Antibody swaps against a DUF3343 domain-containing protein

An arginine on a target loop, wedged between an aspartate and a tyrosine of the antibody, was the landmark of this site. Around it lay glutamates, lysines and small hydrophobic patches. The target was a DUF3343 domain-containing protein from Eubacteriales, possibly a single domain of it, and the binder was an antibody Fv. All structures and effects on binding here came from prediction, not from the bench.

The target: MRKKELRVIVSFSTTTQAIAMEEAAVSEGLEGRLIPIPLQITADCGLAWSEPVRTKEVLEKVLEEKHLEYDRMTELVI

The starting antibody: VH: EVKLVESGGGLVQPGGSLKLSCAASGITVSDYLMSWVRQTPEKRLEWVAYITRREGYTYYPDTVKGRFTISRDNAKNSLYLQMSSLRSEDTAMYYCARDDYRYDGDAPFDVWGAGTTVTVSS VL: DIQMTQSPSSLSASLGGKVTITCKASQDIYNWLAWYQHKPGKGPRLLIQYSGILAPDIPSRFTGSGSGRDYSFSISNLEPEDIAIYYCLQSQDRATFGGGTQLEIK

The predicted pose of the binder on its target:
Amino acid sequence: MRKKELRVIVSFSTTTQAIAMEEAAVSEGLEGRLIPIPLQITADCGLAWSEPVRTKEVLEKVLEEKHLEYDRMTELVI
Amino acid sequence: EVKLVESGGGLVQPGGSLKLSCAASGITVSDYLMSWVRQTPEKRLEWVAYITRREGYTYYPDTVKGRFTISRDNAKNSLYLQMSSLRSEDTAMYYCARDDYRYDGDAPFDVWGAGTTVTVSS
Amino acid sequence: DIQMTQSPSSLSASLGGKVTITCKASQDIYNWLAWYQHKPGKGPRLLIQYSGILAPDIPSRFTGSGSGRDYSFSISNLEPEDIAIYYCLQSQDRATFGGGTQLEIK
């Protein structure tokens, strides 16, 4: 269904973290979106943030500047 | 009908500065990732900066980082490229372009202006 | 950065004929490859996105295909207005273009 590409995937420990991420991302204008967590990733929350690789550096700035908590960040073809 | 019009190009000496403008109509520039792309005299295309939608985070390749600054004026619906410490290799036609990236249906650089020429020469 | 190697750098063909241009990426770009036409005095024009999807209002005589690192673009039924420089672009990461191909009609 969705076009495959290499994406930056941010996983979360809680749904609260995922929602906080989405709220900040919409406000800041990030290119990515929340998705169901890919099967390749084990995390406590079933939602993940998917970002284009070309804006990874912007994602990192937003995570740091807005003090957003997350589990980990990885690159994955999805 | 989306239209991008660049201006501000000209002849400048090495080490000099120049500010390019891109006036947009038919879109709100703060809703899109906007870029500057240049075409060298050898006809090579090179991306030189982008600014993200909304908050306007900026990013640059190493070739221009620290010398070029992309910015946006939302009230004027305009994009700018402030160039400083210009070198002869910065001689090019400069285009502004829209990158309407979304998770599905992405069309990179789907709208371009006609360009403005920058010549860096003694 | 991802390097794009475009071939040939120039070519000449007859009206009504067909030409093919290739681009090779230095790594997998997962079909995030676009093709542009550039004529003097105008900005580049998007022809094909995502390796093979026609942009709006582009005739079907323009085609693209490929996967992984290897991509190709063809123009069939060549017309005089096809004289231009053609570029590929990868958008999987920070944008990089192929070196361009000058098409002439003999």

Numbering ran sequentially along each chain, and antibody residues carry the label heavy or light. Our landmark, target Arg54, formed a salt bridge with heavy Asp99 and lay against heavy Tyr101, both in CDR-H3. CDR-H2 covered target Glu28, Gly29 and the helical face from Glu57 to Val62, while the light chain met target Lys3 through Leu6. A script made each step's swaps on the best design so far, which I will call the reference.

Step 1. The opening swap was light Gln92 to Tyr, in CDR-L3. The glutamine had touched target Glu5 and Leu6, hydrogen bonding to the Leu6 backbone. The predicted consequence for complex formation was a large loss. The antibody could no longer be placed with confidence, so there were no new contacts to read. Perhaps the starting interface could not spare that backbone bond.

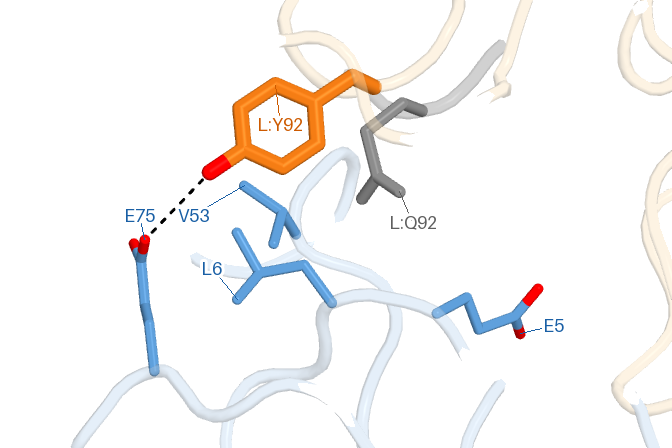
Light Gln92 to Tyr, with the old side chain gray, the new one orange, and target Glu5, Leu6, Val53 and Glu75 blue. Each close-up shows one of several predicted models, with close polar atoms joined by dashes; the text follows the consensus of the predictions, so the two can differ.

Step 2. Next came light Tyr30 to Asp, in CDR-L1, where the ring had rested on target Glu5, Leu6 and Val77. Binding, by the prediction, deteriorated sharply. Again no reliable arrangement emerged. Aspartate plausibly gave up hydrophobic cover while bringing a negative charge close to target Glu5.

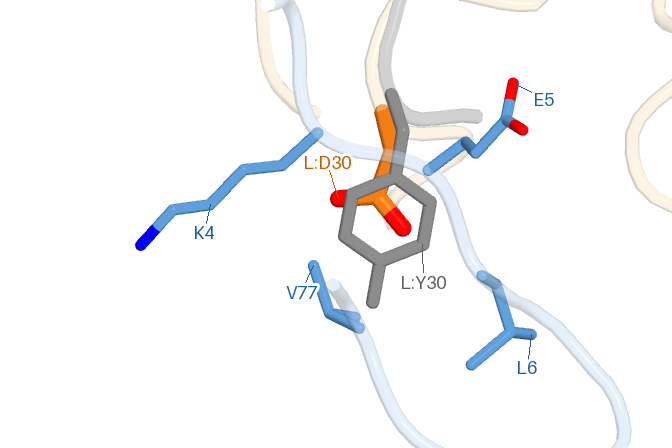
Light Tyr30 to Asp, beside target Lys4, Glu5, Leu6 and Val77.

Step 3. Heavy Glu55 to His, in CDR-H2, came with light Trp32 to Ile, in CDR-L1. The glutamate had bonded backbone to backbone with target Glu28, despite their like charges. The tryptophan had covered target Lys3 and Glu5, hydrogen bonding to Glu5 and the Lys4 backbone. In the modelled complex, this variant bound more favorably and became the reference. Histidine kept the backbone bond and added another hydrogen bond to target Glu28. Isoleucine touched only target Glu5, and heavy Tyr101 lost its bonds to target Glu5 and Arg7. Relief of charge repulsion was a plausible reason, but neither swap was tested alone.

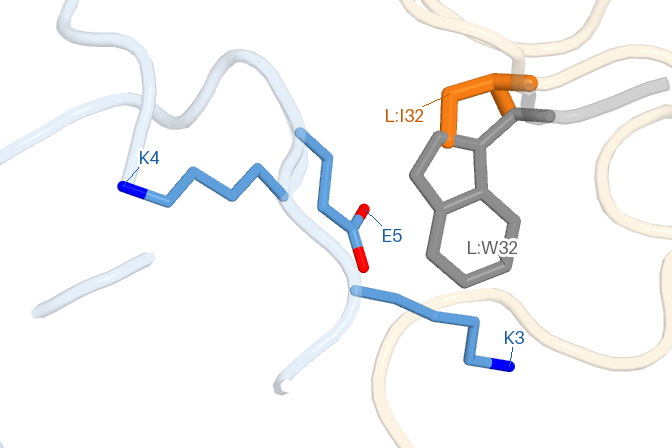
Light Trp32 to Ile, with target Lys3, Lys4 and Glu5.

Step 4. Heavy Phe109 to Leu, in CDR-H3, was paired with light Asp93 to Asn, in CDR-L3. The phenylalanine had grazed target Arg54, and the aspartate had leaned on target Val53. The computed effect on complex formation was a loss. Asparagine kept its contact, while leucine made no lasting one. Either the ring or the charge might have mattered, and the contacts did not settle which.

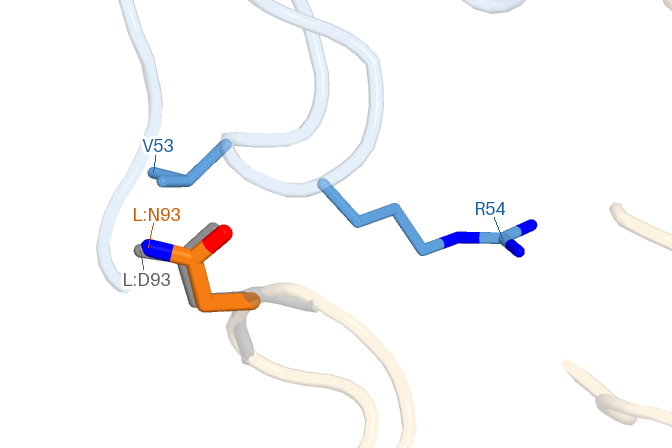
Light Asp93 to Asn, near target Val53 and Arg54.

Step 5. Light Gln92 to Tyr returned, now on the reference from step 3. Here the glutamine had touched target Leu6 and bonded to its backbone, with a main-chain bond to target Arg54 as well. Binding was predicted to improve, and the swap was carried forward. Tyrosine lay across target Leu6 and Val53 and hydrogen bonded to Glu75, a natural fit for a ring with a polar tip. Heavy Asp106 gained a salt bridge to target Arg7, and heavy Tyr50 moved its hydrogen bond from the target Arg54 backbone to Glu57. Why the reversal from step 1? The intervening swaps may have let the antibody settle differently, making room for the ring.

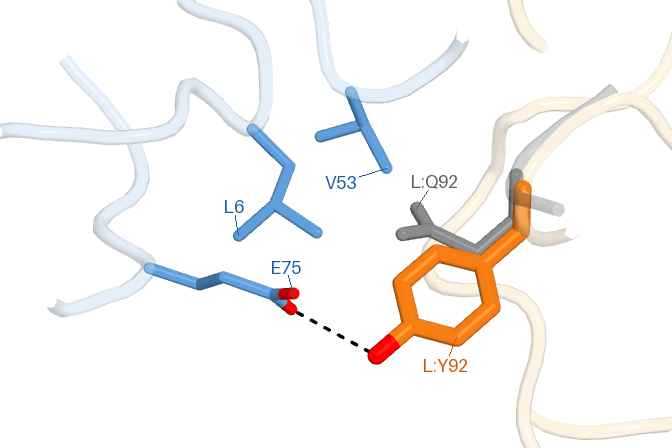
Light Gln92 to Tyr, with the old binder laid onto the new pose, among target Leu6, Val53 and Glu75.

Step 6. Light Ile53 to Thr changed a CDR-L2 residue that had rested against target Lys3. In simulation, the variant bound about as favorably as the reference, which stayed in place. Threonine only brushed the lysine, suggesting that this contact contributed little.

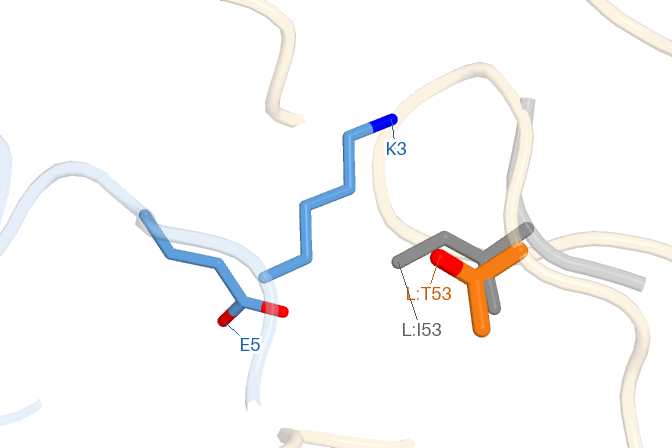
Light Ile53 to Thr, alongside target Lys3 and Glu5.

Step 7. Heavy Arg54 to Ile took us back to CDR-H2. This antibody arginine had touched target Gly29 and hydrogen bonded to the Val26 backbone. For complex formation, the prediction was a gain, and this became the reference. Isoleucine sat against target Glu28 and Gly29, while heavy Arg53 lost a salt bridge to target Glu31. A branched hydrophobic side chain probably suited this helix end, where glycine leaves the backbone exposed.

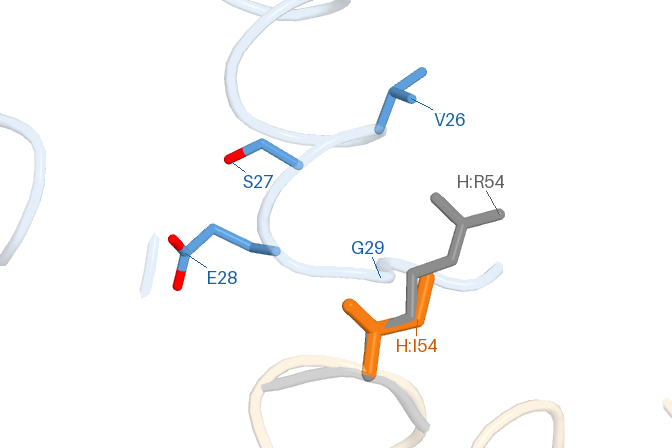
Heavy Arg54 to Ile, against target Val26, Ser27, Glu28 and Gly29.

Step 8. Heavy Tyr57 to His, also in CDR-H2, replaced a ring that had hydrogen bonded to target Glu28 and lain on Lys61 and Val62. Expected binding deteriorated greatly. Histidine kept the bond and the lysine contact but missed the valine. Heavy Ile54 lost its packing against target Glu28, and heavy His55 its hydrogen bonds there. The smaller, more polar ring apparently supported the loop less well.

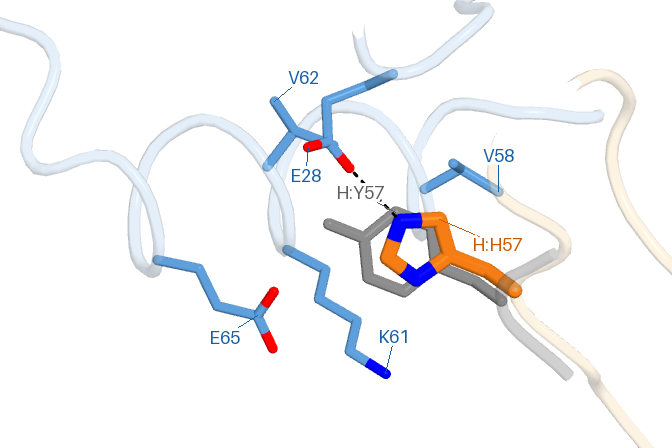
Heavy Tyr57 to His, among target Glu28, Val58, Lys61, Val62 and Glu65.

Step 9. Heavy Ile54 to Thr altered the side chain now resting on target Glu28 and Gly29. The modelled variant bound less favorably than the reference. Threonine touched the same residues, and heavy Arg53 even regained its salt bridge to target Glu31. Because threonine is also branched, the likely difference was isoleucine's larger nonpolar surface.

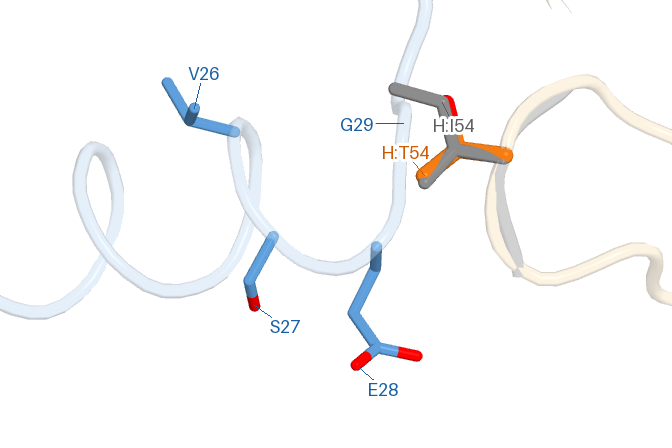
Heavy Ile54 to Thr, with target Val26, Ser27, Glu28 and Gly29.

Step 10. Light Arg94 to Gly, in CDR-L3, replaced a salt-bridge partner of target Glu57. The consequence for the complex was a predicted loss. Glycine made a backbone hydrogen bond to target Arg54, while heavy Tyr101 lost its own bond to that residue. New contacts elsewhere, including heavy Tyr57 with target Glu65, seemingly did not repay the missing charge pair.

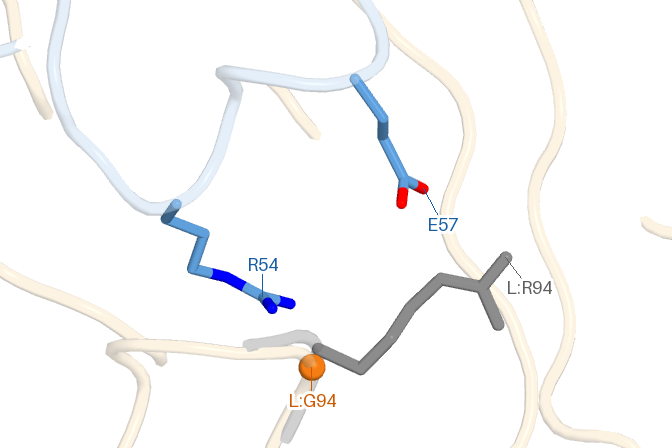
Light Arg94 to Gly, near target Arg54 and Glu57.

Step 11. Heavy Tyr50 to Trp concerned a CDR-H2 residue that had hydrogen bonded to target Glu57 and pressed against Val58. Computed binding fell steeply. Tryptophan lay on target Arg54 and Thr55 instead. Bulkier and lacking the hydroxyl, it probably could not reproduce tyrosine's fit against the helix.

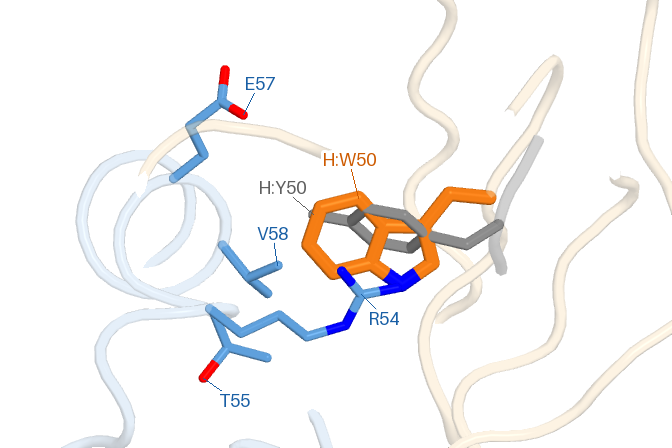
Heavy Tyr50 to Trp, beside target Arg54, Thr55, Glu57 and Val58.

Step 12. Heavy Tyr59 to His, in CDR-H2, arrived with light Ile53 to Val. The tyrosine had covered target Glu57 and Val58, and the isoleucine had touched target Lys3. In simulation, the variant bound far less favorably than the reference. Valine kept its contact. Histidine bonded to target Glu57 but left Val58, while heavy Tyr50 and Tyr101 lost their bonds to target Glu57 and Arg54, respectively. Step 6 made the heavy swap the likelier cause, though it was not isolated.

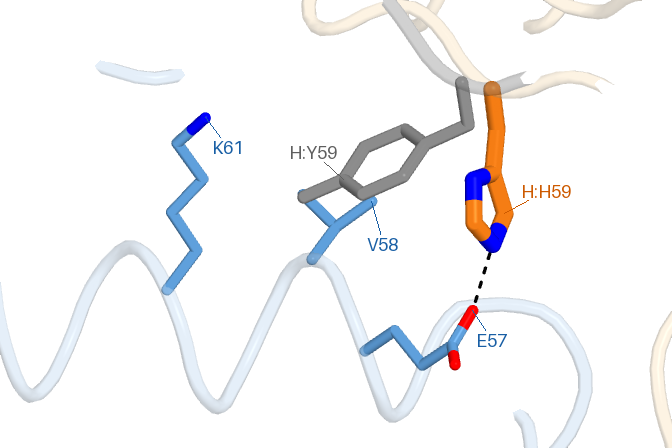
Heavy Tyr59 to His, facing target Glu57, Val58 and Lys61.

Step 13. Heavy Phe109 to Trp was combined with light Tyr50 to Trp, in CDR-L2. The phenylalanine had lain against target Arg54, while the tyrosine had touched target Glu5 and bonded to the Leu6 backbone. The modelled consequence was a large loss in complex formation. Heavy Trp109 stayed on the arginine, and light Trp50 met target Lys3 and Glu5 without the backbone bond. Heavy Tyr50 also let go of target Glu57 and Val58. Either larger ring might have shifted the interface.

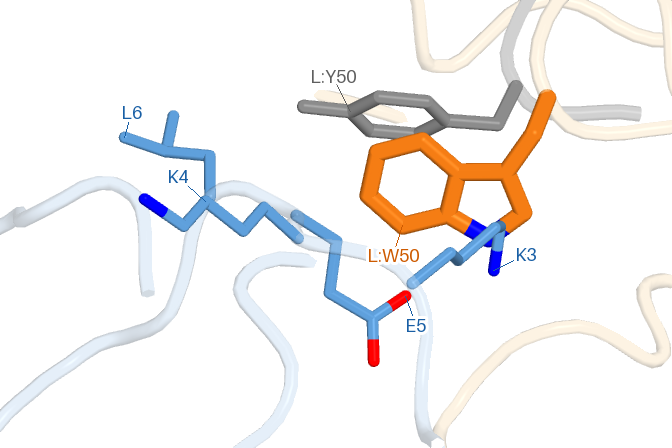
Light Tyr50 to Trp, along target Lys3, Lys4, Glu5 and Leu6.

Step 14. Heavy Tyr57 to Gly revisited the ring that had spanned target Glu28, Lys61 and Val62. Binding was expected to deteriorate. Glycine made no persistent contact, and heavy Ile54 and His55 again loosened their hold on target Glu28, consistent with the tyrosine bracing this loop. The contacts did not explain why glycine cost less than histidine.

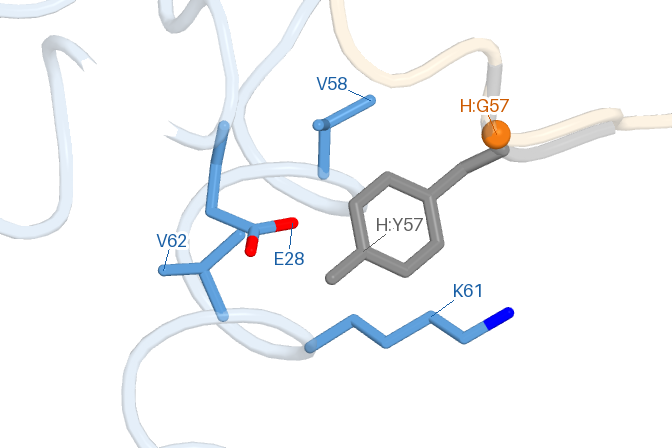
Heavy Tyr57 to Gly, with target Glu28, Val58, Lys61 and Val62.

Step 15. Heavy Leu33 to Asp, in CDR-H1, changed a residue in glancing contact with target Glu31, Arg54 and Thr55. The simulated variant bound much less favorably than the reference. No trustworthy pose remained, so any explanation was tentative. The carboxylate may have repelled target Glu31, or been costly to shield from water.

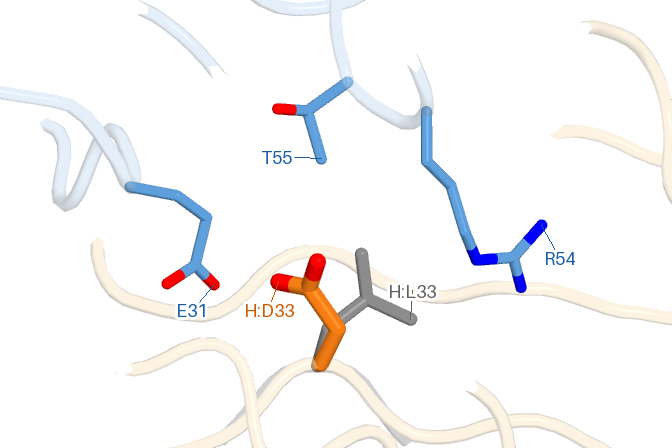
Heavy Leu33 to Asp, with the variant laid onto the earlier design's pose, near target Glu31, Arg54 and Thr55.

Step 16. Heavy Pro108 to Phe, in CDR-H3, accompanied light Ile32 to Phe. The proline had made no stable target contact, and the isoleucine by now sat on target Leu6 and Val53. The predicted effect on the complex was a loss. Heavy Phe108 reached target Arg54, and light Phe32 added target Glu5. However, heavy Tyr50 left target Val58, and heavy Tyr101 lost its bond to target Arg54. Extra bulk at either position may have displaced more useful contacts.

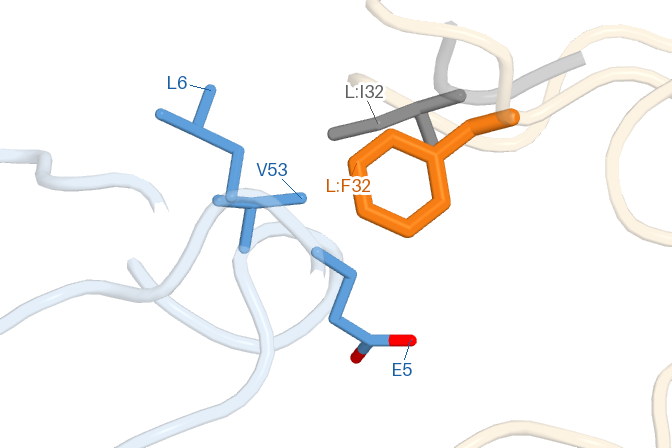
Light Ile32 to Phe, beside target Glu5, Leu6 and Val53.

Step 17. Heavy Tyr50 to Arg exchanged the ring that had engaged target Glu57 and Val58. Predicted binding deteriorated severely. Arginine formed no salt bridge with that glutamate and merely skimmed target Arg54. Heavy Tyr103 found new contacts, but heavy His55 lost its backbone bond to target Glu28. As with tryptophan, losing tyrosine's fit on the helix seemed the likely cause, perhaps compounded here by like charges.

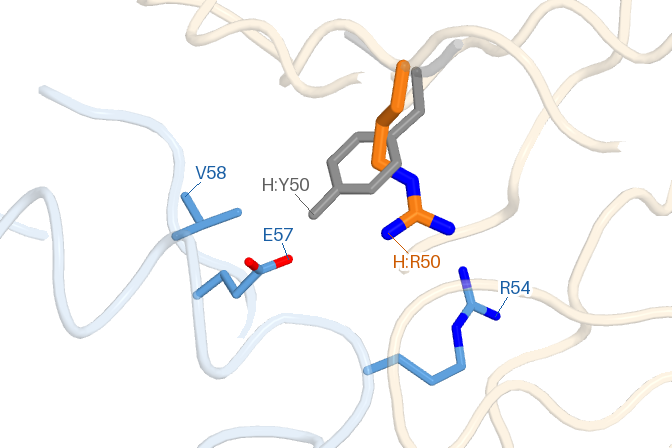
Heavy Tyr50 to Arg, near target Arg54, Glu57 and Val58.

The best design overall was therefore the reference from step 7. It carried heavy Arg54 to Ile, heavy Glu55 to His, light Trp32 to Ile and light Gln92 to Tyr. Its interface was confidently modelled, and its predicted binding was far better than at the start.

The final antibody: VH: EVKLVESGGGLVQPGGSLKLSCAASGITVSDYLMSWVRQTPEKRLEWVAYITRIHGYTYYPDTVKGRFTISRDNAKNSLYLQMSSLRSEDTAMYYCARDDYRYDGDAPFDVWGAGTTVTVSS VL: DIQMTQSPSSLSASLGGKVTITCKASQDIYNILAWYQHKPGKGPRLLIQYSGILAPDIPSRFTGSGSGRDYSFSISNLEPEDIAIYYCLQSYDRATFGGGTQLEIK

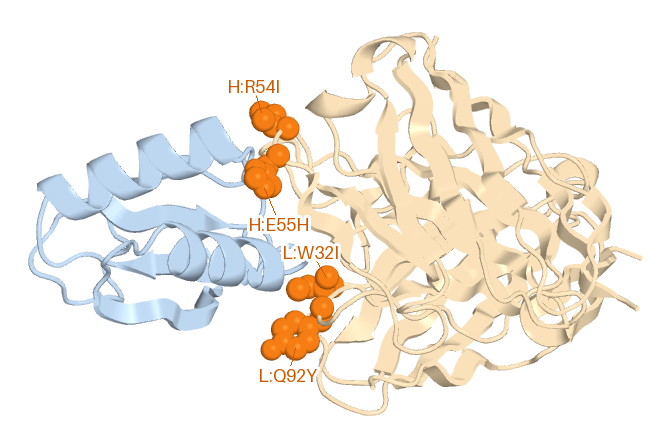
The whole final complex, with the target pale blue, the binder pale orange, and side chains that differ from the start as orange spheres.

So what did this target want from a binder? Along its helical face, the predictions favored tyrosines at heavy 50 and 57, and probably 59, with rings for packing and, in the first two, hydroxyls for target Glu57 and Glu28. Beside target Glu28 and Gly29, they favored hydrophobic isoleucine at heavy 54. Histidine at heavy 55 and isoleucine at light 32 were favored as a pair, and with them in place, so was tyrosine at light 92, reaching target Leu6, Val53 and Glu75. The best model also kept heavy Asp99, Tyr101 and Phe109 around target Arg54, light Tyr50 on the target Leu6 backbone, and a positive charge at light 94 for target Glu57.

The predictions disfavored aspartate at light 30 or heavy 33, smaller residues at heavy 57, and added bulk that displaced heavy Tyr50's contacts. Nor did they reward a contact for its own sake: the salt bridge from heavy Arg53 to target Glu31 returned in many losing variants. They favored keeping the tyrosines seated, and judging each swap in the company of its neighbors.